Reshaping a nanobody against a Colwellia ribosomal protein

The surface this nanobody covered was made of two helices and the neighbouring strand of the ribosomal subunit interface protein from Colwellia. It mixed aromatic and aliphatic side chains with charged and polar ones.

The target sequence was: MMVTTTFRHKTQDYQLKSYVNKIVENLTFYTDLINCIQVTFETDSCRKGNAKYGCHISIHLLGKKNIDIKVISNYARDAFDLAFNQLSNRLKNSVRHKKIADHS

The starting nanobody was: QVQLVESGGGLVQAGGSLRLSCAASGFDFPRVNVRWYRQAPGKEREWVAAIFFVFNSTYYADSVKGRFTISRDNAKNTVYLQMNSLKPEDTAVYYCNVLQEINSYSVSSYWGQGTQVTVSA

Structure prediction before any mutation:
Amino acid sequence: MMVTTTFRHKTQDYQLKSYVNKIVENLTFYTDLINCIQVTFETDSCRKGNAKYGCHISIHLLGKKNIDIKVISNYARDAFDLAFNQLSNRLKNSVRHKKIADHS
Amino acid sequence: QVQLVESGGGLVQAGGSLRLSCAASGFDFPRVNVRWYRQAPGKEREWVAAIFFVFNSTYYADSVKGRFTISRDNAKNTVYLQMNSLKPEDTAVYYCNVLQEINSYSVSSYWGQGTQVTVSA
């Protein structure tokens, strides 16, 4: 499984990158179908200094439809957490329906 | 209406243990993620641990992995941080942080007031 984390805003956030990588890599405990995960952070165009951060998680699955999730928040870590919850929920339903039931 | 109360901080000798609690009210607790952060004087707030509800999965910063354990009790709407083998560098104010989905694309972040942990040499 390959994991990439990209920042499109001005400054790299190494603490956020470390946080993201640790959380995303744990998905291997729930499925072997993940080919790669791309996490991209963007600063959304905002008016009057109310910057928003976008988090896009793209997951490429072997033999299944890819999943793309995009969330916007005032804080990048919050955008990631919501995007990851949505991704996890879709994987949990897929894994429970096909893989976890076979192995549990 | 929402409320987060951290407790369990204090003074402890190096090598000792403490258990922090984060009591959450006004949330749909089984459907929230909880994160612990800490901030030492003159330093940026740093992430320590998280518990995510979907897989009930737990995550730790490298500096605390193997020493700290996050858990939750849905009956008490409480998250715990068990801190073992404490070191002077663990001295900080510890904050719990709860993330609540407002709608499909919007999220709110809530912080407690913090609890002081002091580890003496």

All structures and binding changes here came from a model's predictions, and none were measured. Residues are numbered sequentially along each chain, not by an antibody scheme. Every swap was in the nanobody's binding loops, CDR1 to CDR3, and was made on the current lead, initially the starting design.

Round 1 combined N33D and R35H in CDR1 with F55R in CDR2, and was predicted to weaken binding greatly. The binder's Asn33 had hydrogen bonded to target Asn85, Arg35 had formed salt bridges with target Asp78 and Asp81, and Phe55 had rested against target Tyr30, Ser88 and Lys92. The model could not place the variant reliably, but losing a positive charge beside two aspartates was a plausible cost.

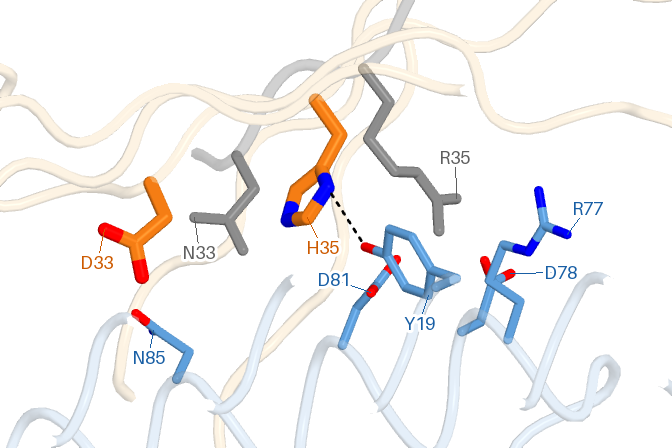
R35H and N33D near target Asp78, Asp81 and Asn85, with old side chains gray, new ones orange and target residues blue. Each close-up shows one of several predicted models, with close polar atoms joined by dashes; a bond that most other predictions lack is treated as absent in the text.

Round 2 tried R35I with the CDR2 swaps F52Y and F53V, and was far less likely to bind, by the model. The binder's Phe52 had nestled among target Ile23, Asp81 and Phe84, with Phe53 against target Asn85. The new arrangement was uncertain, though isoleucine could not have replaced Arg35's salt bridges.

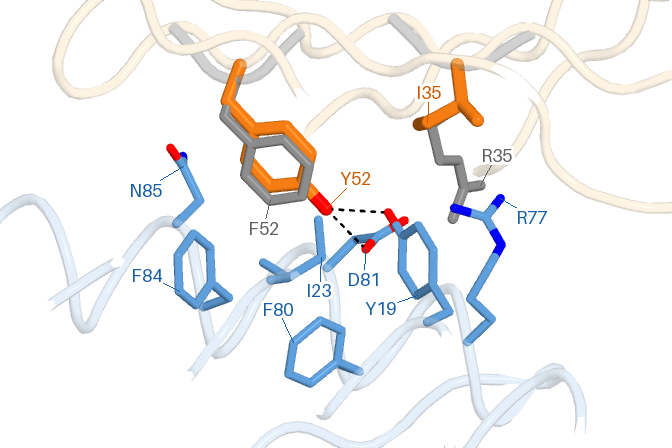
F52Y and R35I near target Ile23, Asp81 and Phe84.

In round 3, V54I in CDR2 with L99H and S106L in CDR3 was expected to hurt badly. The binder's Val54 had touched target Ser88, Asn89 and Lys92, Leu99 had lain across target Asp78 and Asp81, and Ser106 had grazed target Leu82. With no dependable structure, no one swap could be blamed.

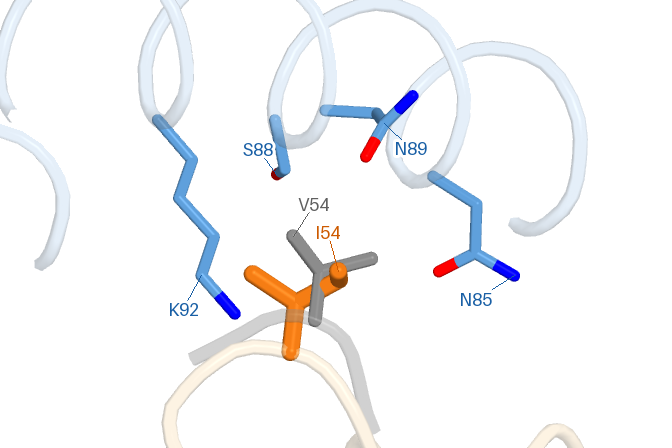
V54I, laid onto the earlier design's pose, near target Ser88, Asn89 and Lys92.

Round 4 made three CDR2 swaps, F52H, F55I and Y59F, and was predicted to bind more weakly. His52 gained a hydrogen bond to target Tyr19 but gave up Asp81 and Phe84. Ile55 kept target Tyr30 and traded Ser88 and Lys92 for Phe84, while Phe59 still met Ile23 and Asn26. The binder's Arg35 also lost its packing against target Asp81. Reduced coverage of that helix may have outweighed the new bond.

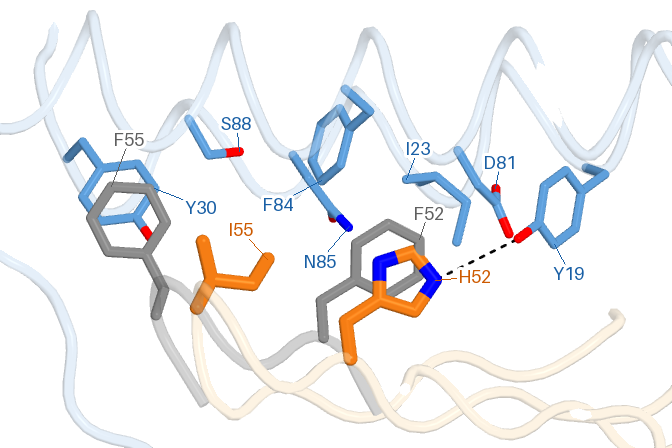
F52H and F55I near target Tyr19, Ile23, Tyr30 and Phe84.

Round 5 tested Y59H alone, and predicted binding was about the same. The smaller ring kept tyrosine's contacts with target Ile23 and Asn26 and added a hydrogen bond to Asn26. That bond brought no evident gain, and the lead stayed put.

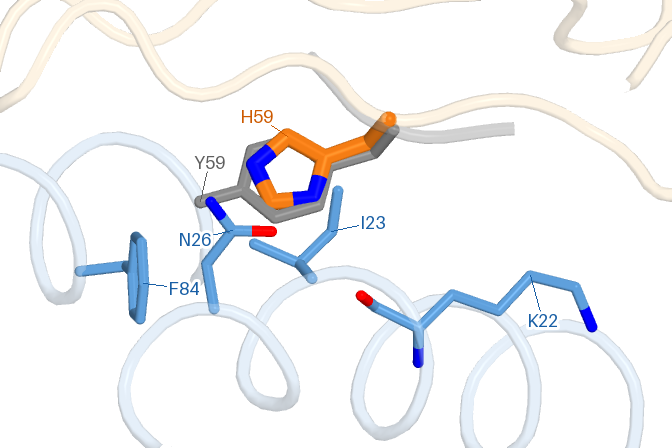
Y59H near target Ile23 and Asn26.

Round 6 joined V54Y and F55L to V107A in CDR3, and was expected to hurt binding. The binder's Val107 had leaned on target Asp78 and Leu82. A large ring at position 54 might have crowded the helix, but the predicted complex was too uncertain to tell.

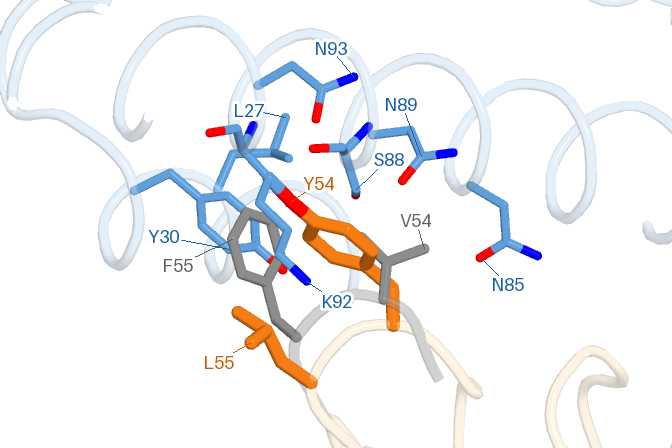
V54Y and F55L near target Tyr30, Ser88, Asn89 and Lys92.

In round 7, the CDR3 swaps N103T, Y105R and S106T left predicted binding essentially unchanged and were not kept. All three positions had only brushed the target, and the two threonines still did. Arg105 made a backbone-to-backbone hydrogen bond with target Ile72, a link that needs no particular side chain.

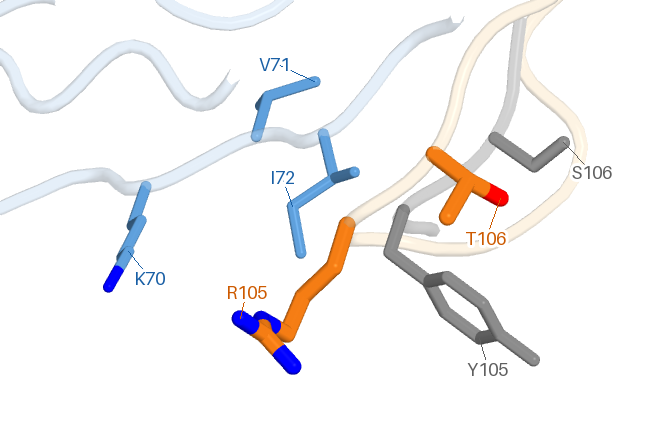
Y105R and S106T beside target Lys70, Val71 and Ile72.

Round 8 brought together Y59H, S106T and V107A, and was predicted to strengthen binding. It became the current lead. Ala107 let go of target Asp78, kept Leu82 and gained a backbone hydrogen bond to Ser73. His59 stayed against target Ile23 and Asn26, Thr106 skimmed the strand, and Val54 picked up target Asn85. The smaller alanine may have let CDR3 approach the strand, although it was never tested alone.

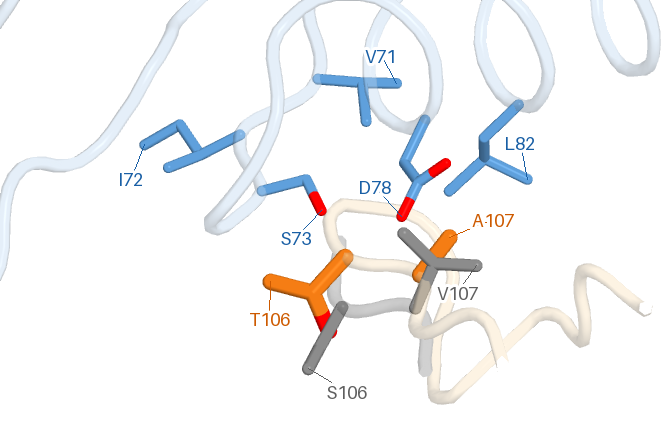
V107A and S106T near target Ile72, Ser73, Asp78 and Leu82.

Round 9 tested F52Y by itself, and was less likely to bind, by the model. Tyrosine kept phenylalanine's contacts with target Ile23, Asp81 and Phe84 and added hydrogen bonds to Tyr19 and Asp81. However, the binder's framework Trp47 lost touch with target Lys22. Accommodating the hydroxyl may have cost more than its bonds repaid.

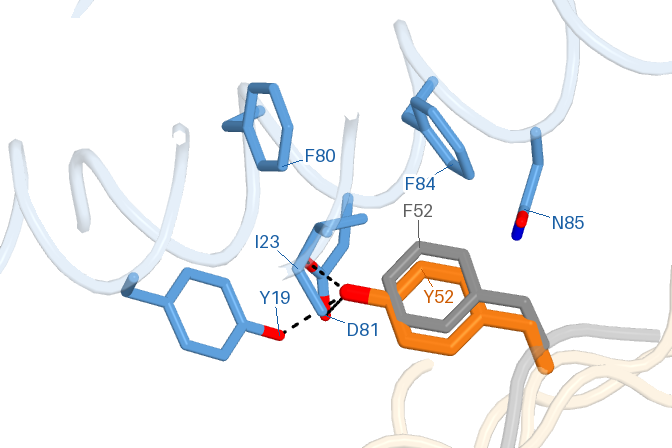
F52Y near target Tyr19, Ile23, Asp81 and Phe84.

In round 10, F52D and S57D in CDR2 with E101I in CDR3 were predicted to weaken binding sharply. The binder's Ser57 had been on the fringe of target Asn26 and Tyr30, and Glu101 had touched target Leu82. No trustworthy structure emerged, but aspartate at 52 would have replaced a nonpolar ring with a negative charge close to target Asp81.

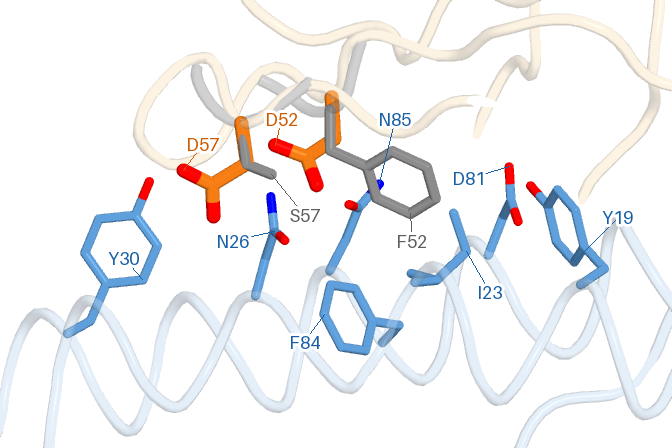
F52D and S57D, laid onto the earlier design's pose, near target Ile23, Asn26, Tyr30 and Asp81.

Round 11 combined N33T, V54H and L99K, and was predicted to bind far more weakly. These swaps altered the binder's hydrogen bond partner for target Asn85, its contact around Ser88 and its cover over Asp78 and Asp81. Lysine might seem suited to those aspartates, but the model settled on no clear arrangement, leaving the cause open.

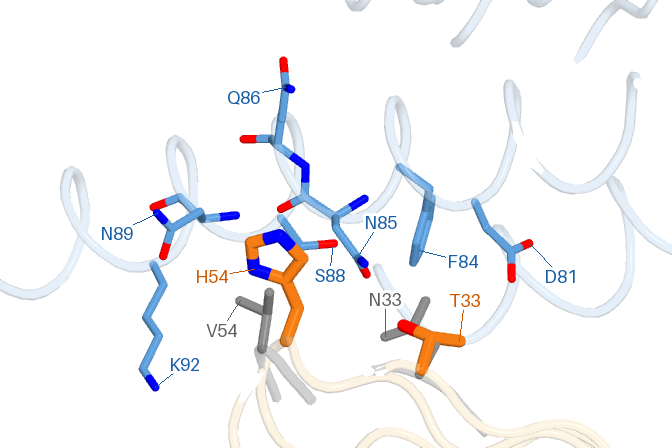
V54H and N33T, laid onto the earlier design's pose, near target Asn85, Ser88 and Lys92.

Round 12 made the single swap V54T, which was expected to hurt binding. Valine had touched target Asn85, Ser88 and Asn89, with a backbone hydrogen bond to Lys92. Threonine retained only Ser88. The two side chains have nearly the same shape, so this spot probably favored a nonpolar surface.

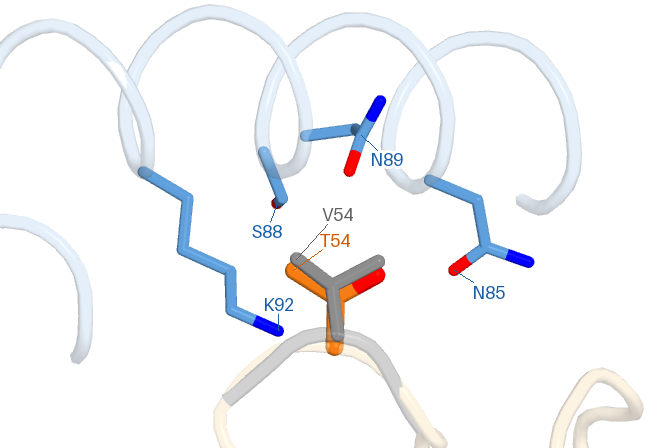
V54T near target Asn85, Ser88, Asn89 and Lys92.

Round 13 tried F53P, which was predicted to bind more tightly and became the current lead. Proline touched target Asn85 as phenylalanine had. Elsewhere, the binder's Ala107 gained a backbone-to-backbone hydrogen bond with target Ile72, Trp47 reached target Arg77, and Arg35 no longer sat close to Arg77's like charge. Proline restricts the backbone, so it may have shaped CDR2 in a way that seated the whole nanobody better.

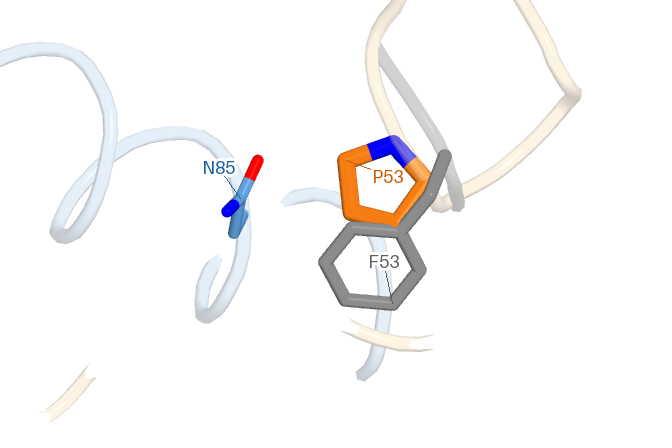
F53P beside target Asn85.

In round 14, P53R, V54F and F55Y were expected to hurt binding severely. Together they enlarged three consecutive CDR2 residues that had fitted against target Asn85, Ser88, Asn89, Lys92 and Tyr30. Crowding and the loss of proline's rigidity were both possible, but the model offered no reliable placement.

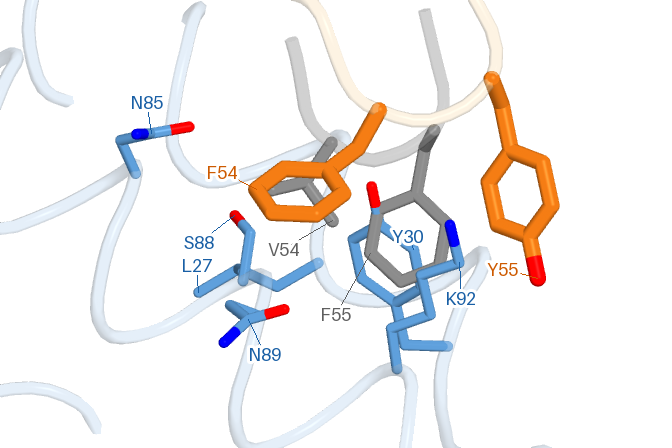
V54F and F55Y near target Tyr30, Ser88, Asn89 and Lys92.

Round 15 combined H59R, Y105W and T106I, and was much less likely to bind, by the model. Arg59 kept histidine's contacts and added hydrogen bonds to target Asn26 and the Lys22 backbone, while Trp105 and Ile106 now pressed against target Ile72. Meanwhile, the binder's Val54 lost target Asn89 and Lys92. The bulkier residues may have shifted the nanobody, though the contacts did not fully explain so large a drop.

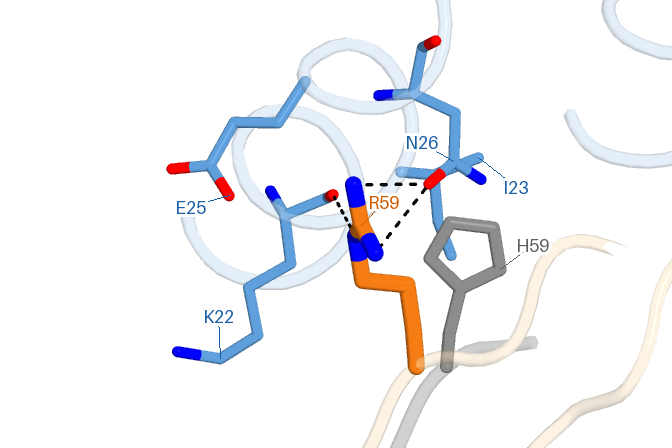
H59R near target Lys22, Ile23, Glu25 and Asn26.

Round 16 tested Y105R alone, with no appreciable change in predicted binding, and the lead stood. Tyrosine and arginine made the same backbone-to-backbone hydrogen bond with target Ile72, which suggested that the main chain did the work here.

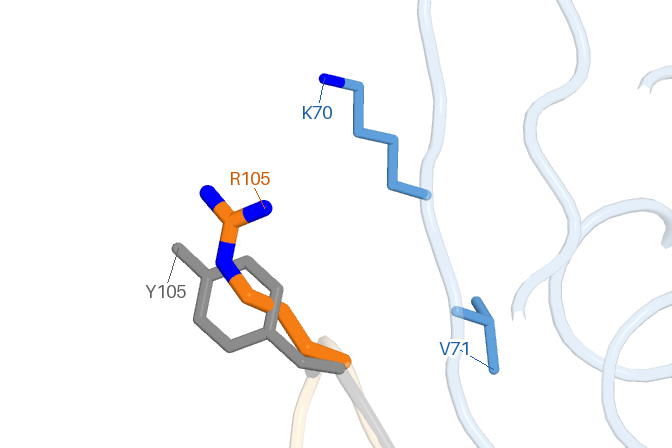
Y105R beside target Lys70 and Val71.

Round 17 combined V34L in CDR1 with Y105R and S108R in CDR3, and was predicted to strengthen binding, making it the current lead. Arg105 kept the backbone bond to target Ile72. Position 34 had no lasting target contact before or after, and Arg108 had none either, where serine had grazed target Ser73 and Asp78. The contacts did not explain the gain. Since Y105R alone had been neutral, one or both of the other swaps probably contributed indirectly.

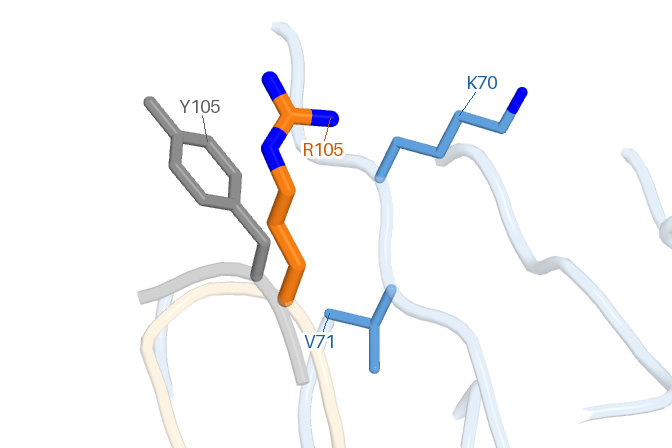
Y105R beside target Lys70 and Val71.

That design was the best overall, carrying V34L, F53P, Y59H, Y105R, S106T, V107A and S108R. It was predicted to bind far more tightly than the start, and the model was confident of its interface.

Its sequence was: QVQLVESGGGLVQAGGSLRLSCAASGFDFPRVNLRWYRQAPGKEREWVAAIFPVFNSTHYADSVKGRFTISRDNAKNTVYLQMNSLKPEDTAVYYCNVLQEINSRTARSYWGQGTQVTVSA

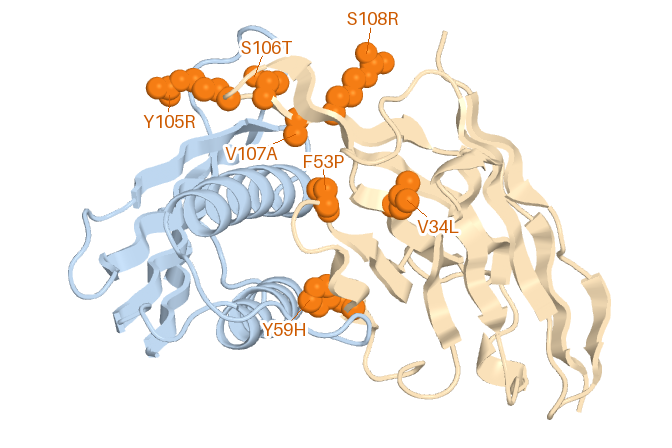
The final complex, with the target pale blue, the binder pale orange and side chains that differ from the start as orange spheres.

On the helices, the predictions favored phenylalanine at binder position 52 against target Ile23, Asp81 and Phe84, proline at 53 beside Asn85, and nonpolar valine at 54 against Ser88, Asn89 and Lys92. The best design also retained Arg35 for salt bridges to target Asp78 and Asp81, Asn33 for a hydrogen bond to Asn85, Phe55 against Tyr30, and Leu99 over Asp78, Asp81 and Leu82, although these were only ever changed alongside other residues. From the framework, Trp47 covered target Tyr19, Lys22 and Arg77, and Asp62 paired with Lys22. Either histidine or tyrosine served at position 59.

Along the strand, the predictions favored CDR3 backbone hydrogen bonds to target Ile72 and Ser73, with a small alanine at binder position 107 and either tyrosine or arginine at 105. They argued against polar replacements at 52 and 54, and against combinations that removed Arg35 or added bulk at 54. Extra hydrogen bonds alone were no guarantee of tighter predicted binding, particularly when existing packing was lost.